Engineer: The target is the damage-inducible protein DinB from Flavobacteriaceae: MRKSSISKGEYGDFYQRYIHLAGDGSIHSELKNSGERIYKLFAALSSEEWERRYAPEKWSLKEMLCHIIDTERVFSFRAFWVSRSSEIALPGFDQDAFLLQSGVEHRTTDSLLSEYHDVRSQTRKLFESFSEEQLLRTGEASGAPLSVRAAGYIICGHEQWHLQIVKDRYLH

The starting design is an 81-residue minibinder: MEEITDEEVERFLANFPAIRRIAEAYARSGSGGEAEEEEFRELEEDFRERMFMRGANDEVTRRLLRAILEKYRRLRRARRR

Predicted complex (target, then binder):
């Protein structure tokens, strides 16, 4: 299953930016490779860099990783649900409220890195379980279409979007 | 079509304090020119991501978003004087 096979009807227009940023490989290879890039960058951060904000109203890198994990859980749940049923529309989420309620300020960076690794491991197992027919299934989430395979590439592209921001605005 | 009022914008923002904080920070900057343009694009993207992730993608919401963005852009430009 290749990214180029995904049609515009499989995702909301806003997510095209994430589909574009995902690599060109299979969803399985992209989940692995994109995950390794995120883990490697965050694991190399200094204590000061983990707490860095480039402006007072912007997230710290610790908060950003928590947001990346939250978003992966949401899109993995959507992929799981849509693979089973498309009878209901799945809700959107408030990323700021999620972060506010996460308790991230009390978490260690090691625990966040471990969670990212474990969440990605579970996402990869979920996608490995899908038949080709399941990958094509399309439902509705956040008021827009979402196919199982599009959700996988969105996970990758969303975190790459944030990775670029980290490189451009947080690191030298 | 009917113009969106400042009261409608304030009512909307009362429910979205993070968006208000980001917009107010944008408006407090005195930078103009290329920096203002780049920061406006960031503001727009911050807004669009949050609204879209919430499922707030209807025409009324899109009109509110545009009105909010233009309000804070006007406030920033007025401060340069």
């Amino acid at each position: 299953m290749r990214k180029s096979s995904i049609s515009k009807g499989e995702y909301g227009d806003f997510y095209q930016r994430y589909i574009h940023l995902a690599g060109d490989g299979s969803i399985h290879s992209e989940l692995k490779n994109s995950g390794e890039r995120i883990y490697k960058l965050f694991a190399a951060l200094s204590s000061e860099e983990w707490e860095r904000r480039y402006a007072p109203e912007k997230w710290s890198l610790k908060e950003m990783l928590c947001h990346i994990i939250d978003t992966e859980r949401v899109f993995s749940f959507r992929a799981f649900w849509v693979s089973r049923s498309s009878e209901i529309a799945l809700p959107g989420f408030d990323q700021d409220a999620f972060l506010l309620q996460s308790g991230v300020e009390h978490r260690t960076t090691d625990s966040l890195l471990s969670e990212y690794h474990d969440v990605r491991s579970q996402t990869r197992k979920l996608f490995e379980s899908f038949s080709e027919e399941q990958l094509l299934r399309t439902g509705e989430a956040s008021g827009a279409p979402l196919s199982v395979r599009a959700a996988g590439y969105i996970i990758c592209g969303h975190e790459q979007w944030h990775l670029q921001i980290v490189k451009d605005r947080y690191l030298h | 079509m009917e113009e969106i009022t400042d009261e409608e914008v304030e009512r909307f923002l009362a429910n979205f304090p993070a968006i208000r904080r980001i917009a107010e920070a944008y408006a407090r900057s005195g930078s103009g020119g290329e920096a203002e343009e780049e920061e406006f694009r960031e503001l727009e993207e911050d807004f669009r991501e949050r609204m879209f992730m919430r499922g707030a993608n209807d025409e009324v919401t899109r009109r509110l978003l545009r009105a909010i963005l233009e309000k804070y852009r006007r406030l920033r430009r007025a401060r340069r004087r």

How does it sit?

Analyst: Mainly on its third helix. Binder E42, E45 and D46 pair with target R169, R17 and K58, while binder R50 and R54 pair with target D96 and D94. Binder E49, F52 and M53 lie against an aromatic patch that includes target F14 and Y15. All structures and binding outcomes here are computed, not measured.

Engineer: Binder R50 packs against target Q95 and D96 and forms a salt bridge with D96. Is R50→D a good or bad idea for binding?

Analyst: A bad idea; predicted binding drops sharply. No reliable pose emerges, probably because aspartate replaces attraction to D96 with repulsion.

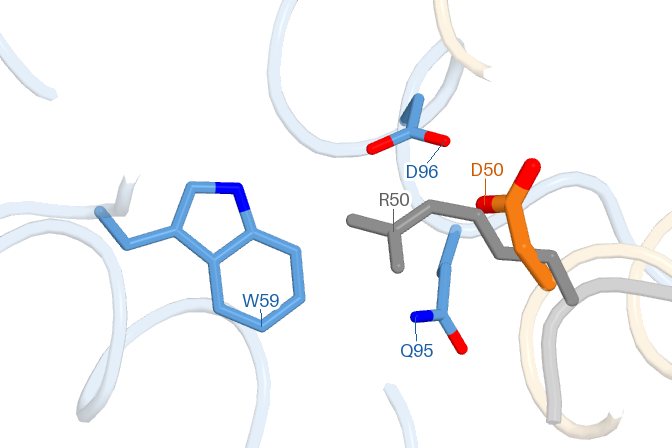
R50→D laid onto the earlier pose near target W59, Q95 and D96, with the old side chain gray, the new one orange and target residues blue. These views use one predicted model apiece and draw its polar contacts as dashes; a bond that most other predictions lack is treated as absent in the text.

Engineer: Binder E45 pairs with target R17. Does the E45→K variant lose affinity?

Analyst: Yes, a large loss is predicted. The model cannot place the binder with confidence, and lysine facing arginine is the likely trouble.

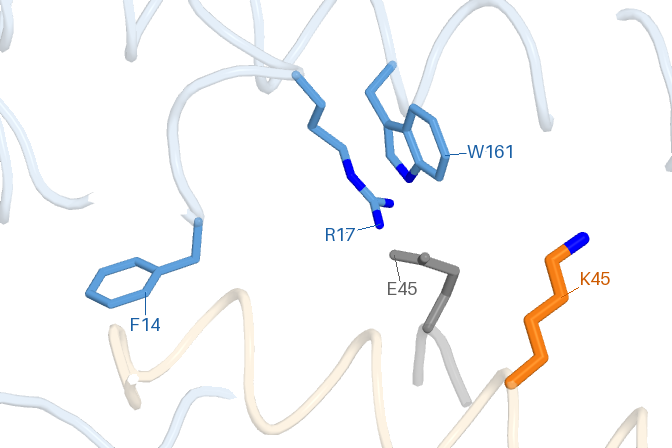
E45→K near target F14, R17 and W161.

Engineer: Binder E49 touches target F14 and Q95 and hydrogen-bonds to Y18. True or false: with E49→K, the binder no longer binds as well as the running best.

Analyst: True, it is predicted to bind far less well, with no dependable pose. Lysine is longer and cannot accept hydrogen bonds, which may not suit this pocket.

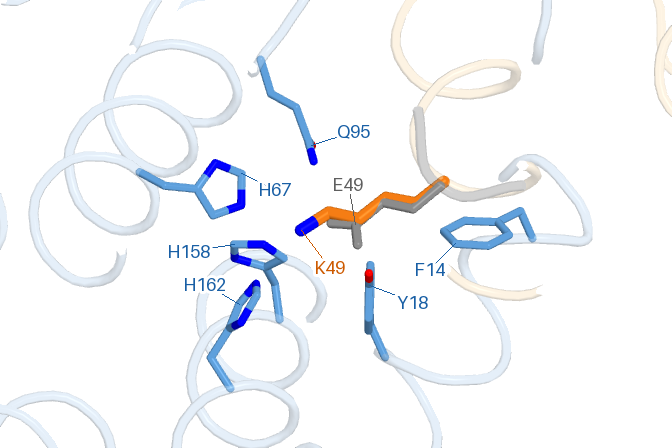
E49→K among target F14, Y18, H67, Q95, H158 and H162.

Engineer: Take E45→D with G55→A. Binder E45 has its bridge to target R17, and loop residue G55 grazes target G92 and S142. Does the pair reduce binding?

Analyst: Yes, greatly in the prediction, and the pose becomes uncertain. Aspartate may fall short, or alanine may strain the loop; this variant cannot separate the two.

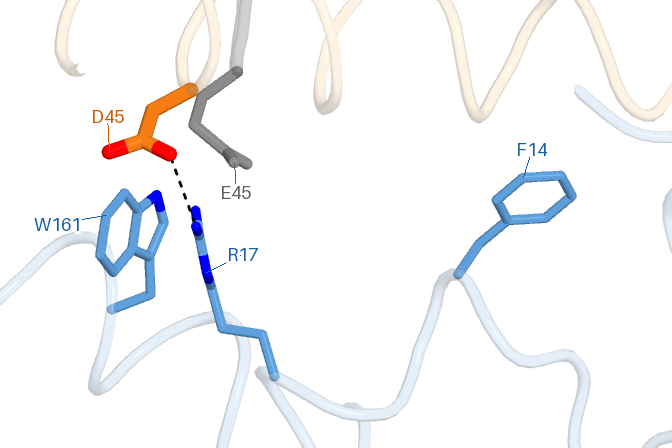
E45→D near target F14, R17 and W161.

Engineer: Binder A56, in that loop, has no steady target contact. Would A56→M be a step backward?

Analyst: No, a predicted step forward, and it becomes the running best. Methionine makes no steady contact either, but binder E45 now packs against target W161. Any benefit looks indirect, perhaps through the loop's shape.

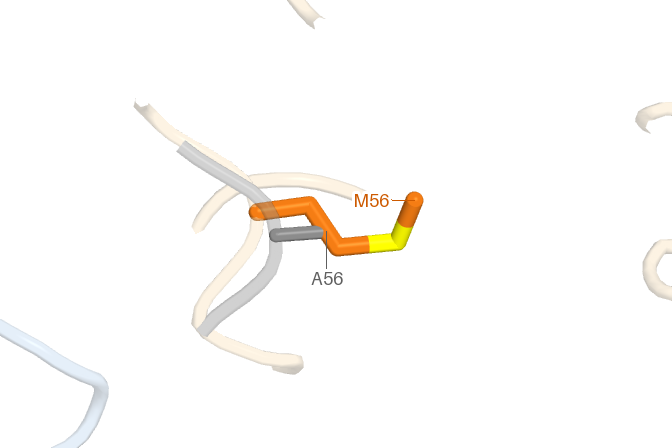
A56→M, with no target residue close enough to draw.

Engineer: Binder F52 rests on target F14 and Y15. Tell me plainly whether F52→G helps or harms binding.

Analyst: It harms predicted binding severely, leaving no trustworthy pose. Glycine removes the aromatic packing and probably loosens the helix too.

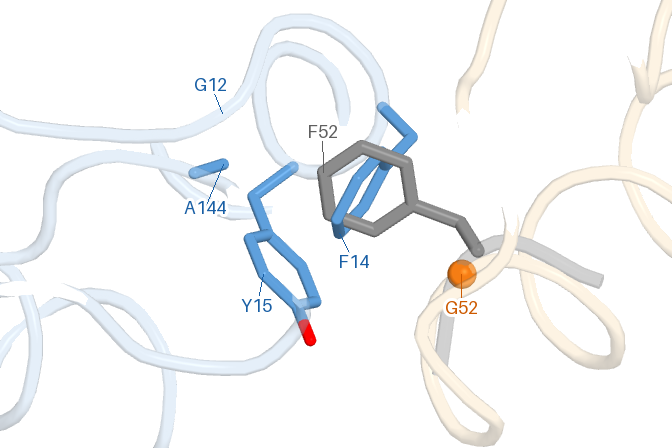
F52→G near target G12, F14, Y15 and A144.

Engineer: Binder R62, in the fourth helix, makes no lasting contact with the target. R62→Y: good idea or bad?

Analyst: Bad; modelled binding drops. Tyrosine also stays off the target, while packing is lost between binder I22 and target E57, and between binder E49 and target Q95. The contacts don't reveal why.

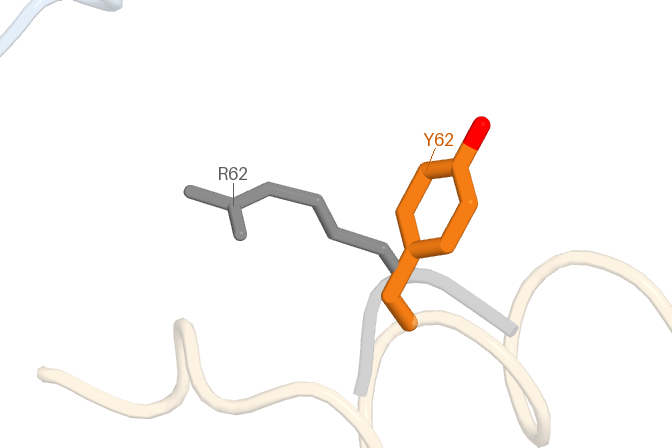
R62→Y, with no target residue in drawing range.

Engineer: Binder loop residue N57 hydrogen-bonds to the backbone of target S142. Does the N57→Y variant lose affinity?

Analyst: Yes, a great deal is predicted to go. Tyrosine finds no steady partner, and binder I22, E45 and E49 lose contacts with target E57, W161 and H158 respectively. The bulky ring may disturb the loop and shift the whole binder.

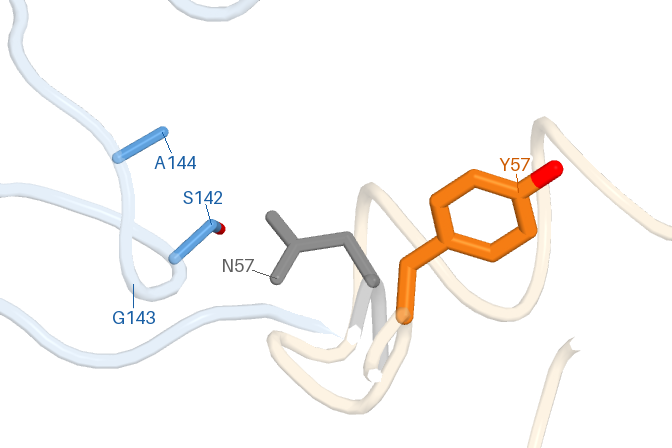
N57→Y near target S142, G143 and A144.

Engineer: Binder E42 forms a salt bridge with target R169. True or false: E42→K binds less well than the running best.

Analyst: True, and by a wide predicted margin. No convincing pose remains, presumably because two positive charges now face each other.

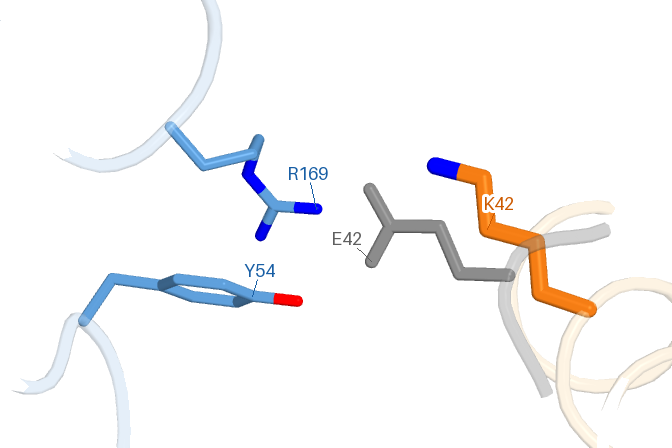
E42→K near target Y54 and R169.

Engineer: In the binder's second helix, R21 brushes target E57 and I22 packs against it. Does R21→S with I22→F reduce binding?

Analyst: Yes, the computed reduction is large, with no settled pose. Serine removes a positive charge near E57 and phenylalanine may crowd the site, but either could be responsible.

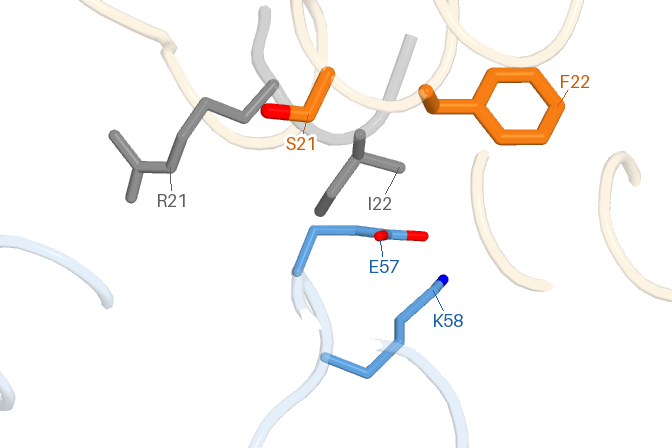
R21→S and I22→F laid onto the earlier pose near target E57 and K58.

Engineer: Binder M53 packs against target Y15, F75 and F93, with backbone hydrogen bonds to F93 and S142. Binder D58 has no steady contact. Would M53→N with D58→E be a step backward?

Analyst: No, the prediction improves, and both join A56→M in the running best. N53 keeps the backbone bonds and F93 packing, and adds hydrogen bonds to target Y15 and Q95. E58 reaches the backbone of target D13, despite their like charges. Binder E49 trades target Y18 for H67, while binder F52 loses Y15 and binder N57 loses its S142 bond. The new polar contacts plausibly outweigh the losses, though neither replacement can take the credit alone.

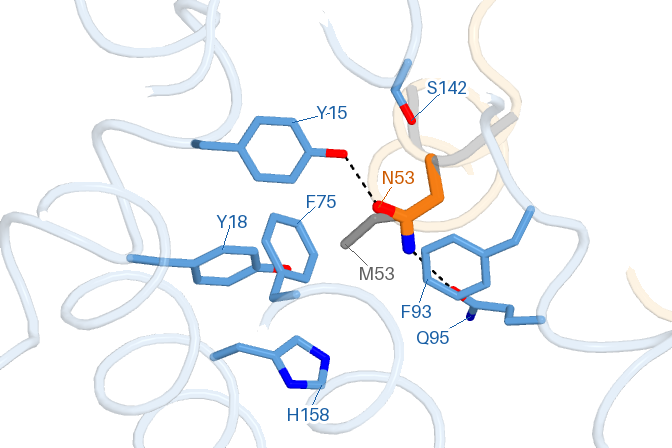
M53→N among target Y15, Y18, F75, F93, Q95, S142 and H158.

Engineer: Binder E45 now touches target W161 as well as bridging to R17. Plainly, does E45→Q help or harm?

Analyst: Neither, really; predicted binding holds, and the running best keeps E45. Glutamine packs against target F14 and W161 and hydrogen-bonds to R17 and Y18. Binder E49 switches from H67 back to Y18, and binder A18 leaves target D96. A neutral hydrogen-bonding group of the same length apparently serves as well as the charge.

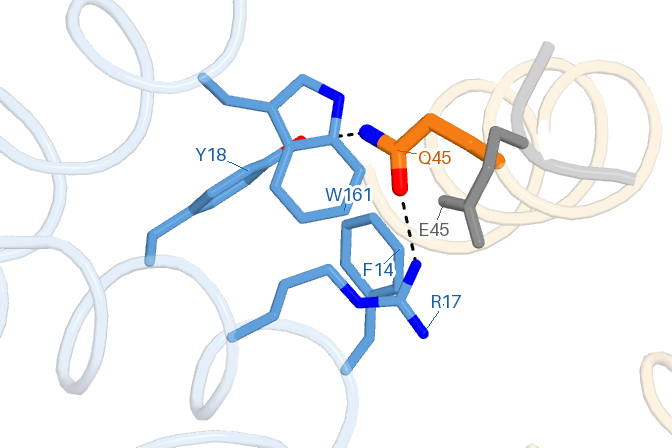
E45→Q near target F14, R17, Y18 and W161.

Engineer: Binder E49 hydrogen-bonds to target H67, H158 and H162 and touches Q95. Binder N53 bonds to target Y15, Q95, F93 and S142. E49→D with N53→G: good idea or bad?

Analyst: Bad; expected binding falls steeply and the pose is unreliable. Aspartate may not reach the histidines, and glycine forfeits the side-chain bonds. Their shares of the loss are unknown.

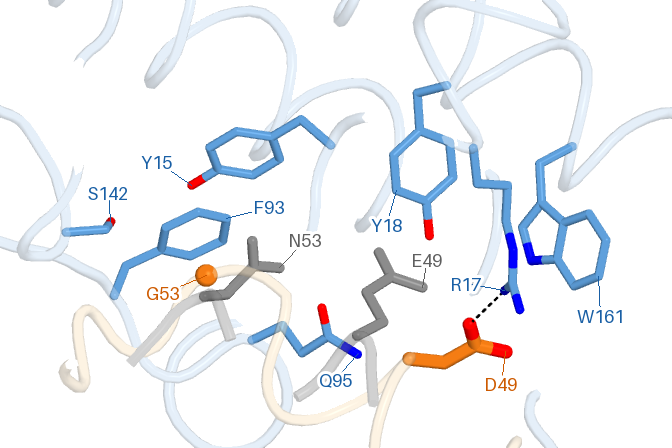
E49→D and N53→G near target Y15, R17, Y18, F93, Q95, S142 and W161.

Engineer: Binder F16 sits in a loop without steady target contact. Does the F16→S variant lose affinity?

Analyst: No, it gains predicted affinity and becomes the running best. Serine has no steady contact either, but binder E58 now packs against target G12 and A144. A small change in seating is possible, though the contacts leave the cause open.

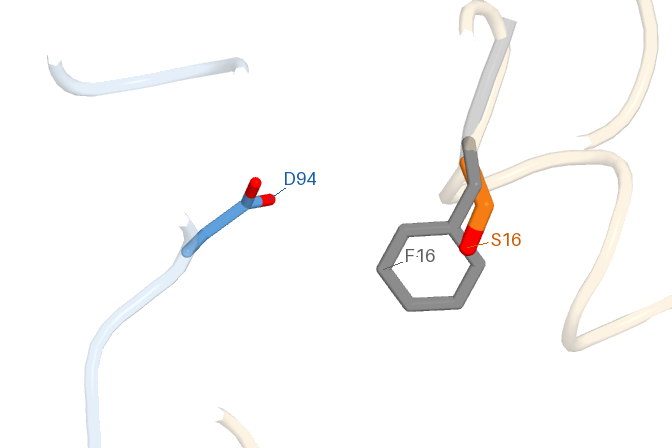
F16→S near target D94.

Engineer: Binder E49 holds the three target histidines and packs against F14 and Q95. True or false: E49→H binds less well than the running best.

Analyst: True, far less well in the model. Histidine still touches target H67 and hydrogen-bonds to Q95, H158 and H162, but the H67 bond and F14 packing go, and binder E58 leaves target A144. The pocket seems to prefer a carboxylate, even over a ring that makes plenty of contacts.

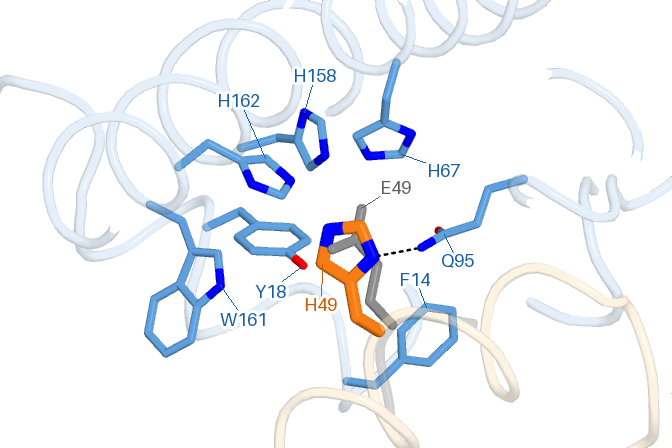
E49→H among target F14, Y18, H67, Q95, H158, W161 and H162.

Engineer: Binder T61, in the fourth helix, has no steady hold on the target. Does T61→G reduce binding?

Analyst: Yes, the prediction is worse. Glycine makes no steady contact itself. Binder R54 gains a backbone bond to target F93, and binder E58 swaps packing on target A144 for D13. A more flexible helix might explain the decline.

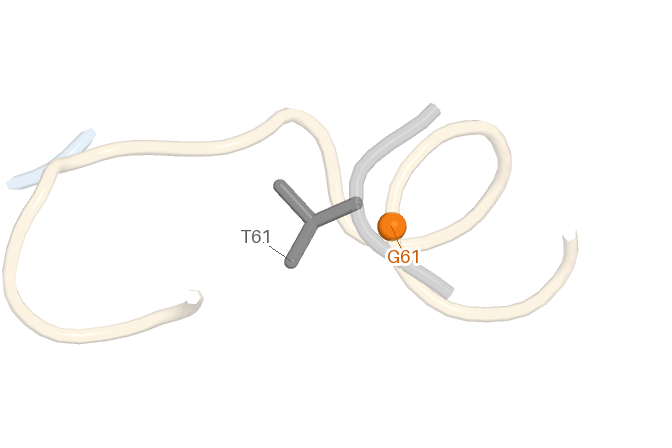
T61→G, with no target residue near enough to show.

Engineer: Which design is best overall?

Analyst: The one carrying F16→S, M53→N, A56→M and D58→E. It is predicted to bind far better than the start, with a confidently modelled interface: MEEITDEEVERFLANSPAIRRIAEAYARSGSGGEAEEEEFRELEEDFRERMFNRGMNEEVTRRLLRAILEKYRRLRRARRR

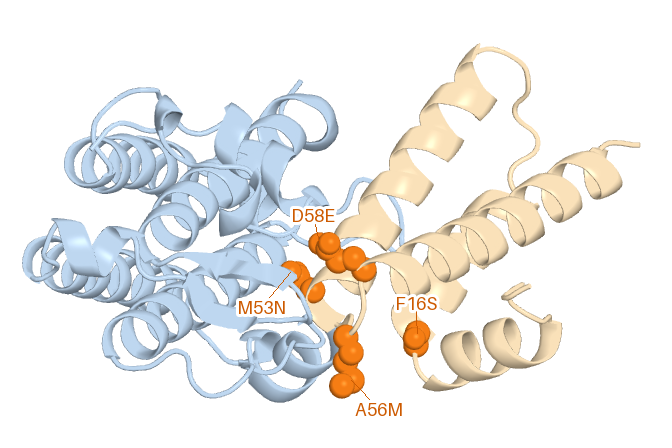
The final complex, with the target pale blue, the binder pale orange and the side chains that differ from the start as orange spheres.

Engineer: So what does this target want from a binder?

Analyst: The predictions favor a third helix with matched charges: binder E42 and D46 toward target R169 and K58, and binder R50 and R54 toward target D96 and D94, although D46 and R54 go untested. Binder position 49 favors glutamate among the target histidines, 45 takes glutamate or glutamine beside target R17, and 52 favors keeping its aromatic ring on target F14. Binder N53 and E58 do well together, offering hydrogen bonds to target Y15, Q95 and the D13 backbone.

The predictions argue against charge reversals at binder 42, 45, 49 and 50, histidine at 49, glycine at 52 or 61, and tyrosine at 57 or 62. Positions without steady contacts deserve attention too, since binder S16 and M56 each improve modelled binding.